Designing a minibinder against GreA

The starting design is a helical minibinder of 73 residues, set against transcription elongation factor GreA from Bacillota. Its structures and binding outcomes all come from a model's predictions, and none is measured in an experiment.

Target sequence: MKEYFVTKEHLESMKERLEYLKVTGRTQAAEKIKAARELGDLSENAEYDAAKEEQGFIEQEIRELDEKILHAVIIEENATSDTVSIGSTVTVKFIDDGVEDDEEIEYSILGTTEADVLNNKISNESPLGKALIGKKVNDIIDVETPNGGKVQYKIVKIK

Starting binder: MSPEERRRFHLQRAVYVFRRILESDDKEAAKEFLDKMEILMFEEDWEVFARRARIAIRRHRARKKKKKKKKNQ

Backbone model:
Amino acid sequence: MKEYFVTKEHLESMKERLEYLKVTGRTQAAEKIKAARELGDLSENAEYDAAKEEQGFIEQEIRELDEKILHAVIIEENATSDTVSIGSTVTVKFIDDGVEDDEEIEYSILGTTEADVLNNKISNESPLGKALIGKKVNDIIDVETPNGGKVQYKIVKIK
Amino acid sequence: MSPEERRRFHLQRAVYVFRRILESDDKEAAKEFLDKMEILMFEEDWEVFARRARIAIRRHRARKKKKKKKKNQ
């Protein structure tokens, strides 16, 4: 069995996600499947296939979260709280041509095996994760994309 | 689930989401999603995702071209 070392905050987040998937996610997936089967013949198979695929992703995430929560071991955050490290949750703003966007985006920095980019859990080895490690609130970072592009962010909060 | 299986699972979910955006014909959303994945993914995962995304784009364009030819007949 594999132990999962998490902060108390991350454990609470996982439990909230699990509850959402079990209570709301499953029901919505079942409703989408039912609706897809009641549609006309030409669209039914495509929508049904998509709905079944989504249901599969939901059930797999539930199994994954159950396992992680079952084997969770809570760790204290004793790294300096003023710099980004593995385990940090960082709030950033996109900067476009020197102008800060109003939207704040929250990312959790994890190891590559724990990444889940659709839920903003990114690897410390991703372009954004690498640029964030070791930085402080109010730092402006440049993130190079693999294709040579550049995006800019400002760190607003670290927790 | 092994670490490799977990990575593959999350990659499959990302490809699924991208395909749904393509089916909505929202070119700006598709571009935004690709740009986002490029900076959020570990390099090896991005390489696999990008290849599958290009295949999805080709198939989507082929379906649109077939539709346009049929409409013009």

The binder's first helix lies along a target helix bearing E53, F57 and E64. Its second helix ends with I39 and L40 against the target's V117, L128, V143 and nearby residues. Mutations below are always in the binder, and each variant is compared with the running best, initially the starting design.

1. What follows from I to H at position 39 and M to L at position 41? I39 packs against target V143, T145, V151 and Y153, and M41 against V117. The variant ranks far lower, and the model cannot place it reliably. A polar ring may suit the largely hydrophobic site at 39 poorly, though neither mutation is tested alone.

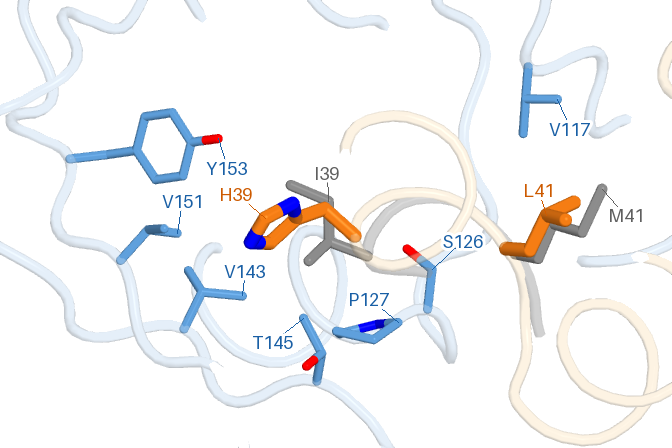
Positions 39 (I to H) and 41 (M to L) near target V117, V143 and Y153, with old side chains gray, new ones orange and target residues blue. Throughout, dashed lines are the polar contacts of just the one model drawn; a bond that most other predictions lack is treated as absent in the text.

2. How does the binder fare with R to W at position 20 and E to D at position 38? R20 forms a salt bridge with target E47, while E38 touches T145 and P146 and hydrogen-bonds to N147. This pair ranks lower. W20 rests on target K32 and the shorter D38 keeps only P146, so lost polar contacts may contribute.

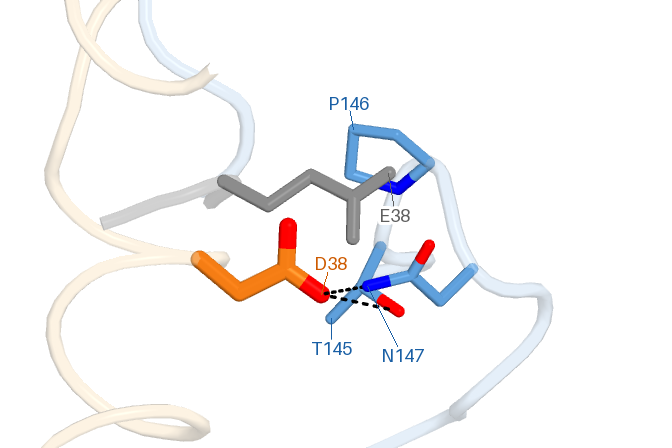
E to D at position 38, beside target T145, P146 and N147.

3. What about R to D at position 20 with M to L at position 41? The original residues meet target E47 and V117, respectively. The ranking is lower. L41 still touches V117, but D20 loses the salt bridge and may be repelled by this acidic region. Since L41 permits a pose here, H39 looks the likelier problem in variant 1.

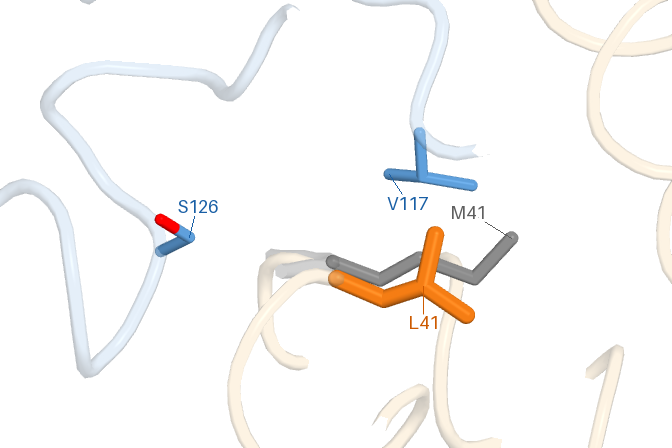
M to L at position 41, near target V117 and S126.

4. What happens with A to F at position 14 and K to T at position 36? A14 only grazes target L118, as K36 does N120. The result ranks far lower. F14 gains contact with V117 and L118, T36 has no lasting partner, and binder R7 leaves target T112. The ring might crowd the interface, but the contacts do not explain so large a drop.

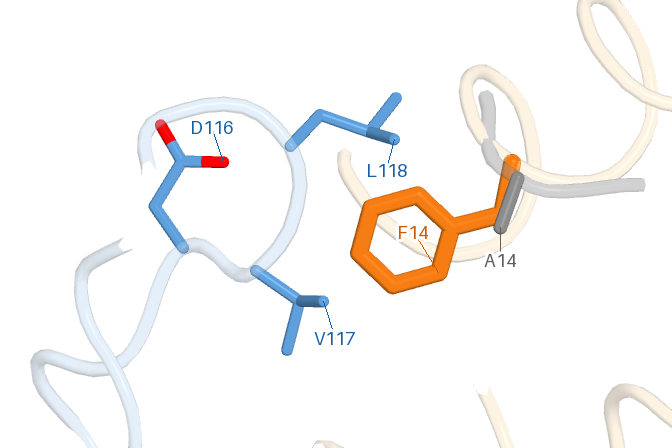
A to F at position 14, beside target D116, V117 and L118.

5. Where do R to S at position 13 and F to L at position 42 leave the design? R13 lies against target F57 and L118, near the like-charged R17, and F42 touches T112 and E125. It ranks lower. S13 hardly reaches L118, L42 keeps only E125, and binder R7 and E38 also lose contacts. Serine is probably too short to replace arginine's packing.

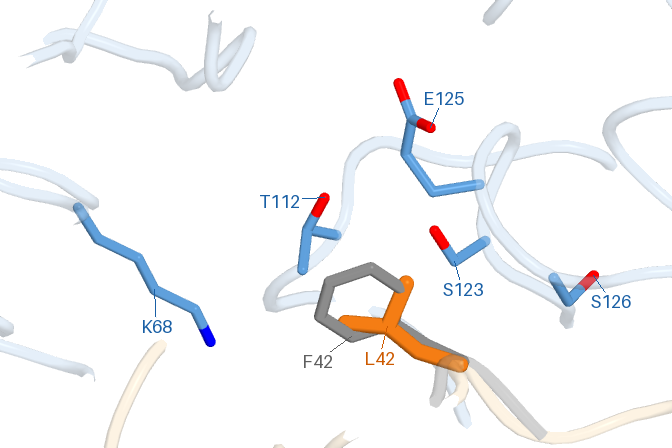
F to L at position 42, near target T112 and E125.

6. What is the effect of R to Y at position 6 and F to Y at position 9? R6 pairs with target E64 and hydrogen-bonds to Y4, but sits near the positive K2 and K68. F9 rests on F57 and Q60. The rank is about the same, so the starting design stays. Y6 hydrogen-bonds to the backbone of E114 and A115, and Y9 to that of F57, perhaps just offsetting the lost salt bridge.

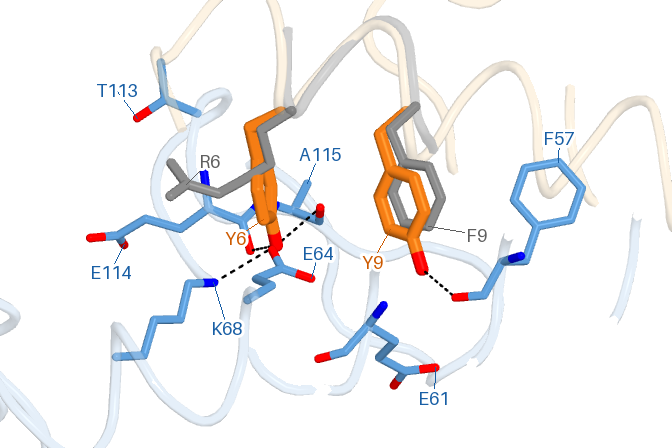
R to Y at position 6 and F to Y at position 9, near target F57, E64, E114 and A115.

7. How do Y to F at position 16 and F to T at position 42 compare? Y16 touches target A50, E53 and F57 and hydrogen-bonds to the A50 backbone, while F42 meets T112 and E125. The variant ranks higher and becomes the running best. F16 loses the hydrogen bond but adds packing on E54, and T42 retains only E125. The hydroxyl at 16 seems dispensable, though either mutation could supply the gain.

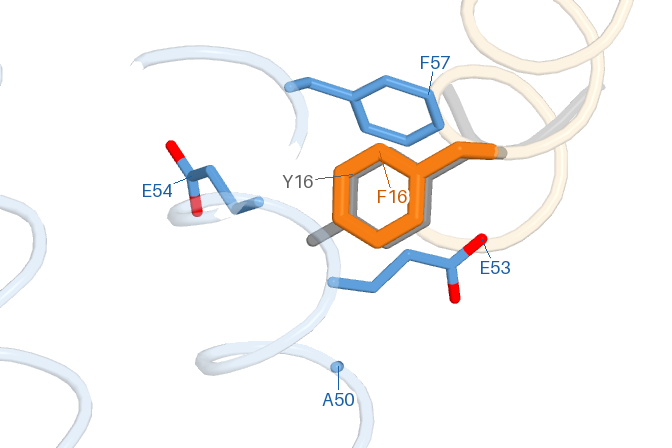
Y to F at position 16, against target A50, E53, E54 and F57.

8. With F16 and T42 carried forward, what comes of F to L at position 9 and K to N at position 70? F9 contacts target F57 and Q60, and K70 brushes target L42. The ranking hardly moves, and the running best stands. L9 keeps only Q60, N70 has no regular contact, and binder H10 gains a hydrogen bond to the target's A115 backbone. A ring at 9 appears optional.

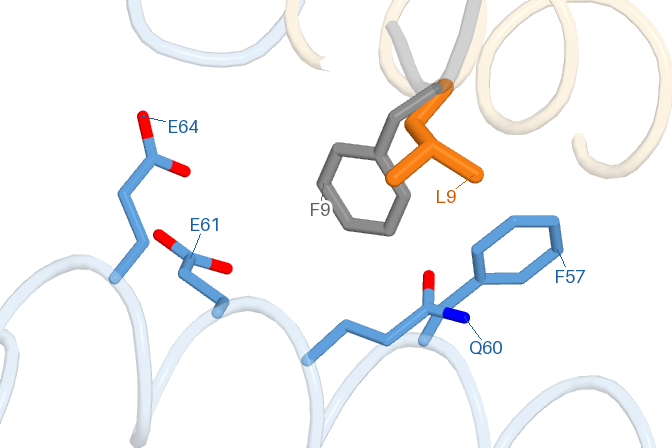
F to L at position 9, near target F57 and Q60.

9. What do F to I at position 16 and D to L at position 35 do? F16 covers target A50, E53, E54 and F57, whereas D35 has no consistent partner. Together they rank lower. The binder shifts, I16 loses its hold, L35 just brushes T145, and binder R6 loses its salt bridges. A branched side chain may be unable to replace the flat ring.

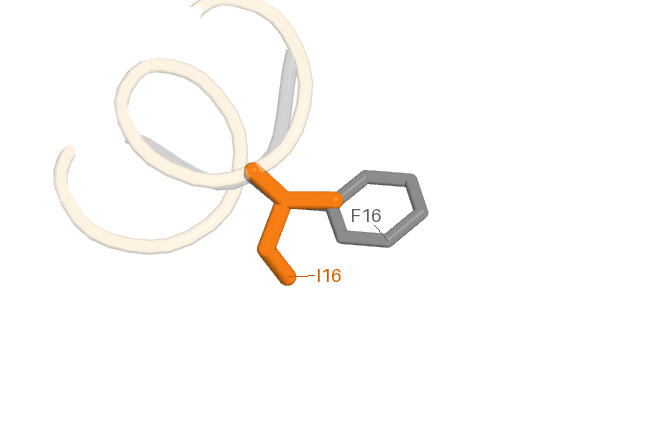
F to I at position 16, with no target residue near enough to draw.

10. What of R to D at position 20 with T to L at position 42? In the running best, R20 has no persistent target contact and T42 touches target E125. The design ranks lower, although L42 adds T112. D20 finds no partner, and binder R6 loses its bridge to target E114. As in variant 3, extra negative charge may be unfavorable near an acidic surface.

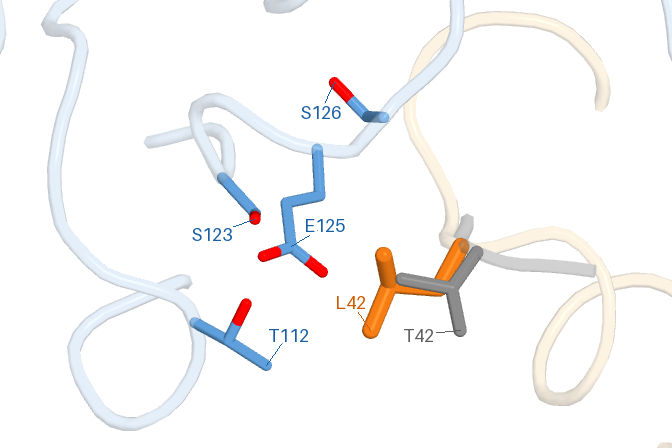
T to L at position 42, near target T112 and E125.

11. How does the design respond to R to D at position 19 and L to F at position 40? R19 bridges to target E53, and L40 sits among Y107, V117, I122 and L128. It ranks far lower, with no trustworthy placement. Aspartate could repel E53, phenylalanine could overfill the hydrophobic pocket, or both.

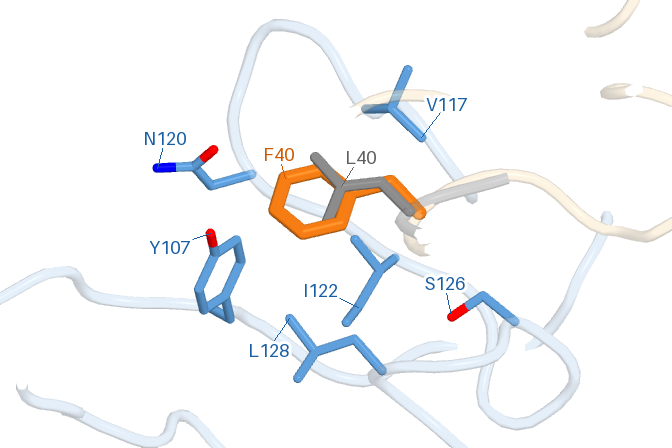
L to F at position 40, overlaid near target Y107, V117, I122 and L128.

12. What results from F to R at position 16 and R to N at position 19? F16 packs on the target helix from A50 to F57, and R19 pairs with E53. A lower rank results. The binder moves, neither new residue keeps a stable contact, and binder R6 parts from target E64. The ring and salt bridge plausibly help position the first helix.

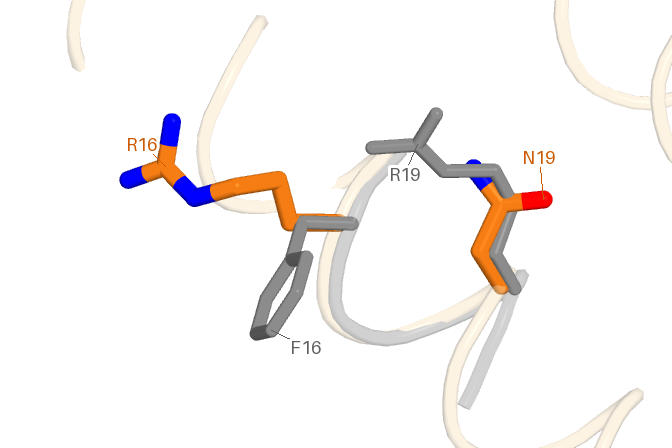
F to R at position 16 and R to N at position 19, with no target residue near enough to draw.

13. What happens with R to K at position 13 and I to A at position 39? R13 packs on target F57 and L118 and now bridges to D116. I39 touches V143 and shares a backbone hydrogen bond with L128. The variant ranks lower. K13 preserves the packing and pairs with E61 instead, while A39 keeps only the backbone bond. Lost hydrophobic contact at 39 is a likely cost, though the lysine may also matter.

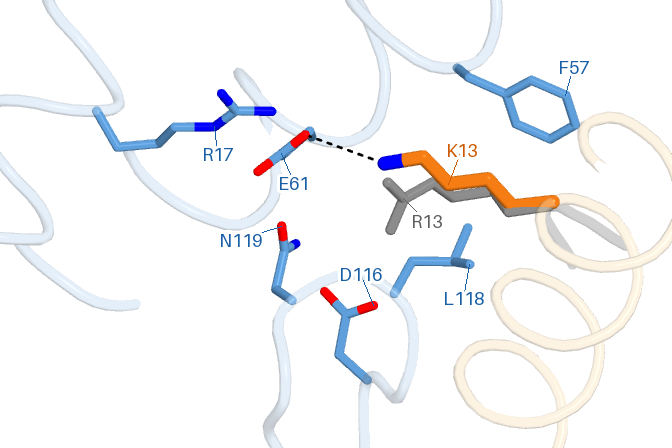
R to K at position 13, near target F57, E61, D116 and L118.

14. And what of E to A at position 38 with I to L at position 39? In the running best, E38 touches just target P146, and I39 packs on V143 while bonding to the L128 backbone. This variant ranks higher and takes over as the running best. L39 keeps that bond and packs against L128, V143, T145, V151 and Y153. A38 and binder W46 both meet P146 and N147. Leucine may fill the site better and alanine may let the target loop settle closer, but their shares cannot be separated.

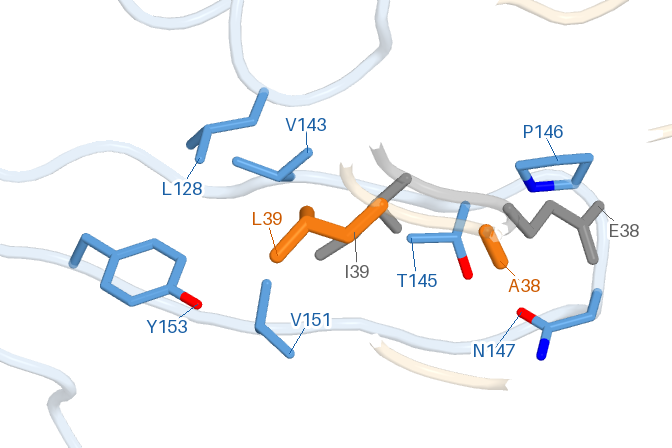
E to A at position 38 and I to L at position 39, near target L128, V143, P146, N147 and Y153.

15. With A38 and L39 retained, what follows from L to K at position 39 and L to A at position 40? Together these leucines cover the target patch that includes Y107, V117, I122, L128, V143 and Y153. The ranking falls far lower. K39 keeps the backbone bond and hydrogen-bonds to Y153, but packs only there. A40 reaches only V117, which binder M41 no longer touches. A new polar bond apparently cannot repay so much lost hydrophobic packing.

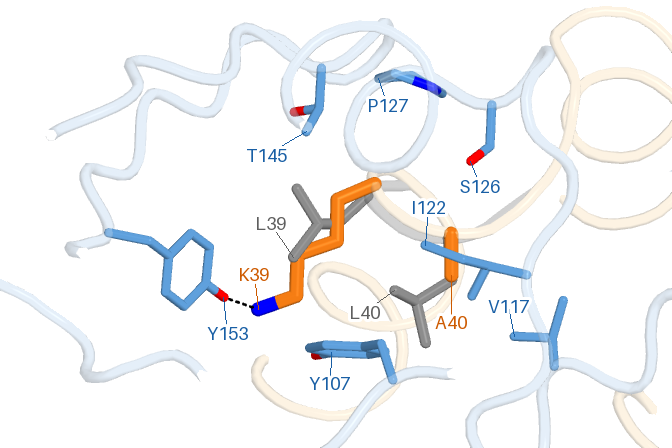
L to K at position 39 and L to A at position 40, near target Y107, V117, I122 and Y153.

16. How do F to W at position 16 and T to I at position 42 fare? F16 lies on target A50, E53, E54 and F57, and T42 on E125. They rank about level with the running best, which remains. W16 keeps all four contacts and hydrogen-bonds to the A50 backbone, while I42 adds T112. The site at 16 seems to accept several aromatic rings.

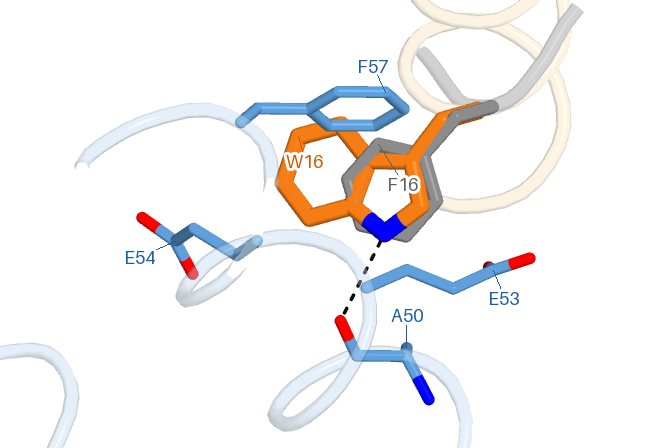
F to W at position 16, against target A50, E53, E54 and F57.

17. What is the outcome of R to E at position 13 and M to K at position 41? R13 bridges to target E61 and D116 and packs on F57 and L118, while M41 rests on V117. The variant ranks far lower, and its position on the target is uncertain. Glutamate would face two acids and lysine would bring charge to a hydrophobic contact, so either could be responsible.

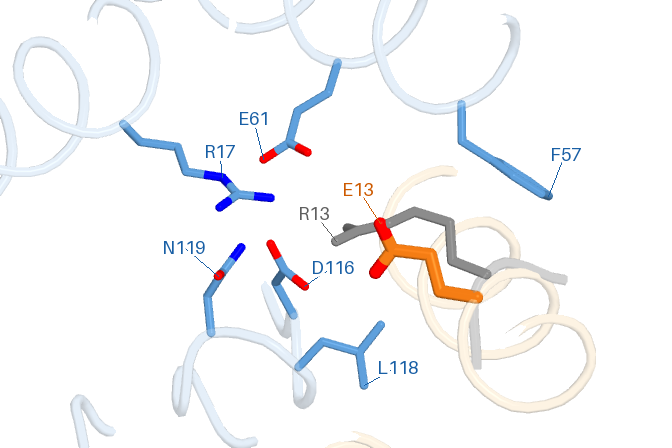
R to E at position 13, overlaid near target F57, E61, D116 and L118.

18. What comes of R to E at position 19 and M to I at position 41? R19 pairs with target E53, and M41 touches V117. This pair ranks far lower. The binder shifts, E19 has no partner, and binder R6 loses target E64, although I41 still meets V117. Repulsion from E53 is a plausible cause, consistent with variant 11.

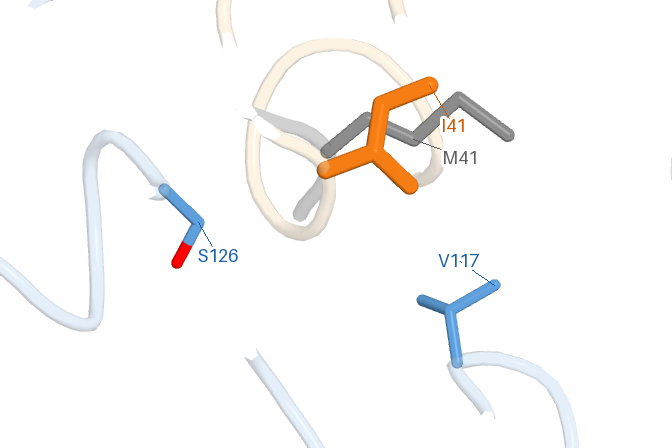
M to I at position 41, near target V117 and S126.

The overall best is variant 14, carrying Y to F at position 16, E to A at position 38, I to L at position 39 and F to T at position 42. It ranks far higher than the start, and its interface is predicted with confidence.

Final binder: MSPEERRRFHLQRAVFVFRRILESDDKEAAKEFLDKMALLMTEEDWEVFARRARIAIRRHRARKKKKKKKKNQ

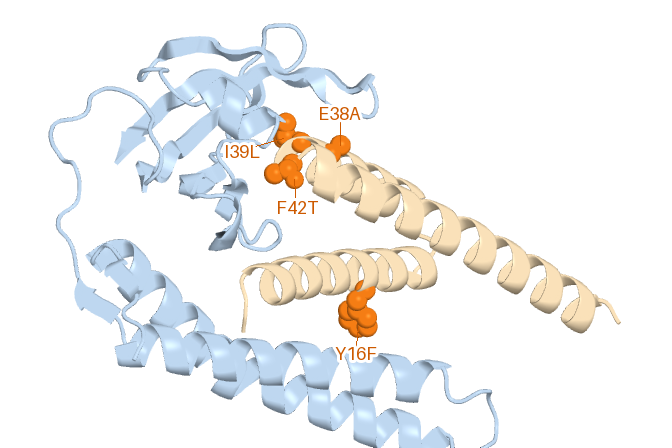
The final complex, with the target pale blue, the binder pale orange and the mutated side chains as orange spheres.

The predictions favor a binder that holds two parts of GreA, with the caution that every variant changes two residues at once. At the hydrophobic patch, they favor leucines at binder positions 39 and 40, with the backbone at 39 bonded to target L128. Beside these sit a small alanine at 38 and methionine at 41. Along the acidic target helix, they favor an aromatic ring at 16, arginine at 19 facing E53, and arginine at 13 reaching E61 and the loop residue D116. Positions 6, 9 and 42 appear more permissive.

The changes to avoid, by these predictions, are acids at 13, 19 or 20, a nonaromatic residue at 16, polar or very small side chains at 39, and possibly much more bulk at 14 or a change of size at 40. Extra contacts alone do not ensure better predicted binding.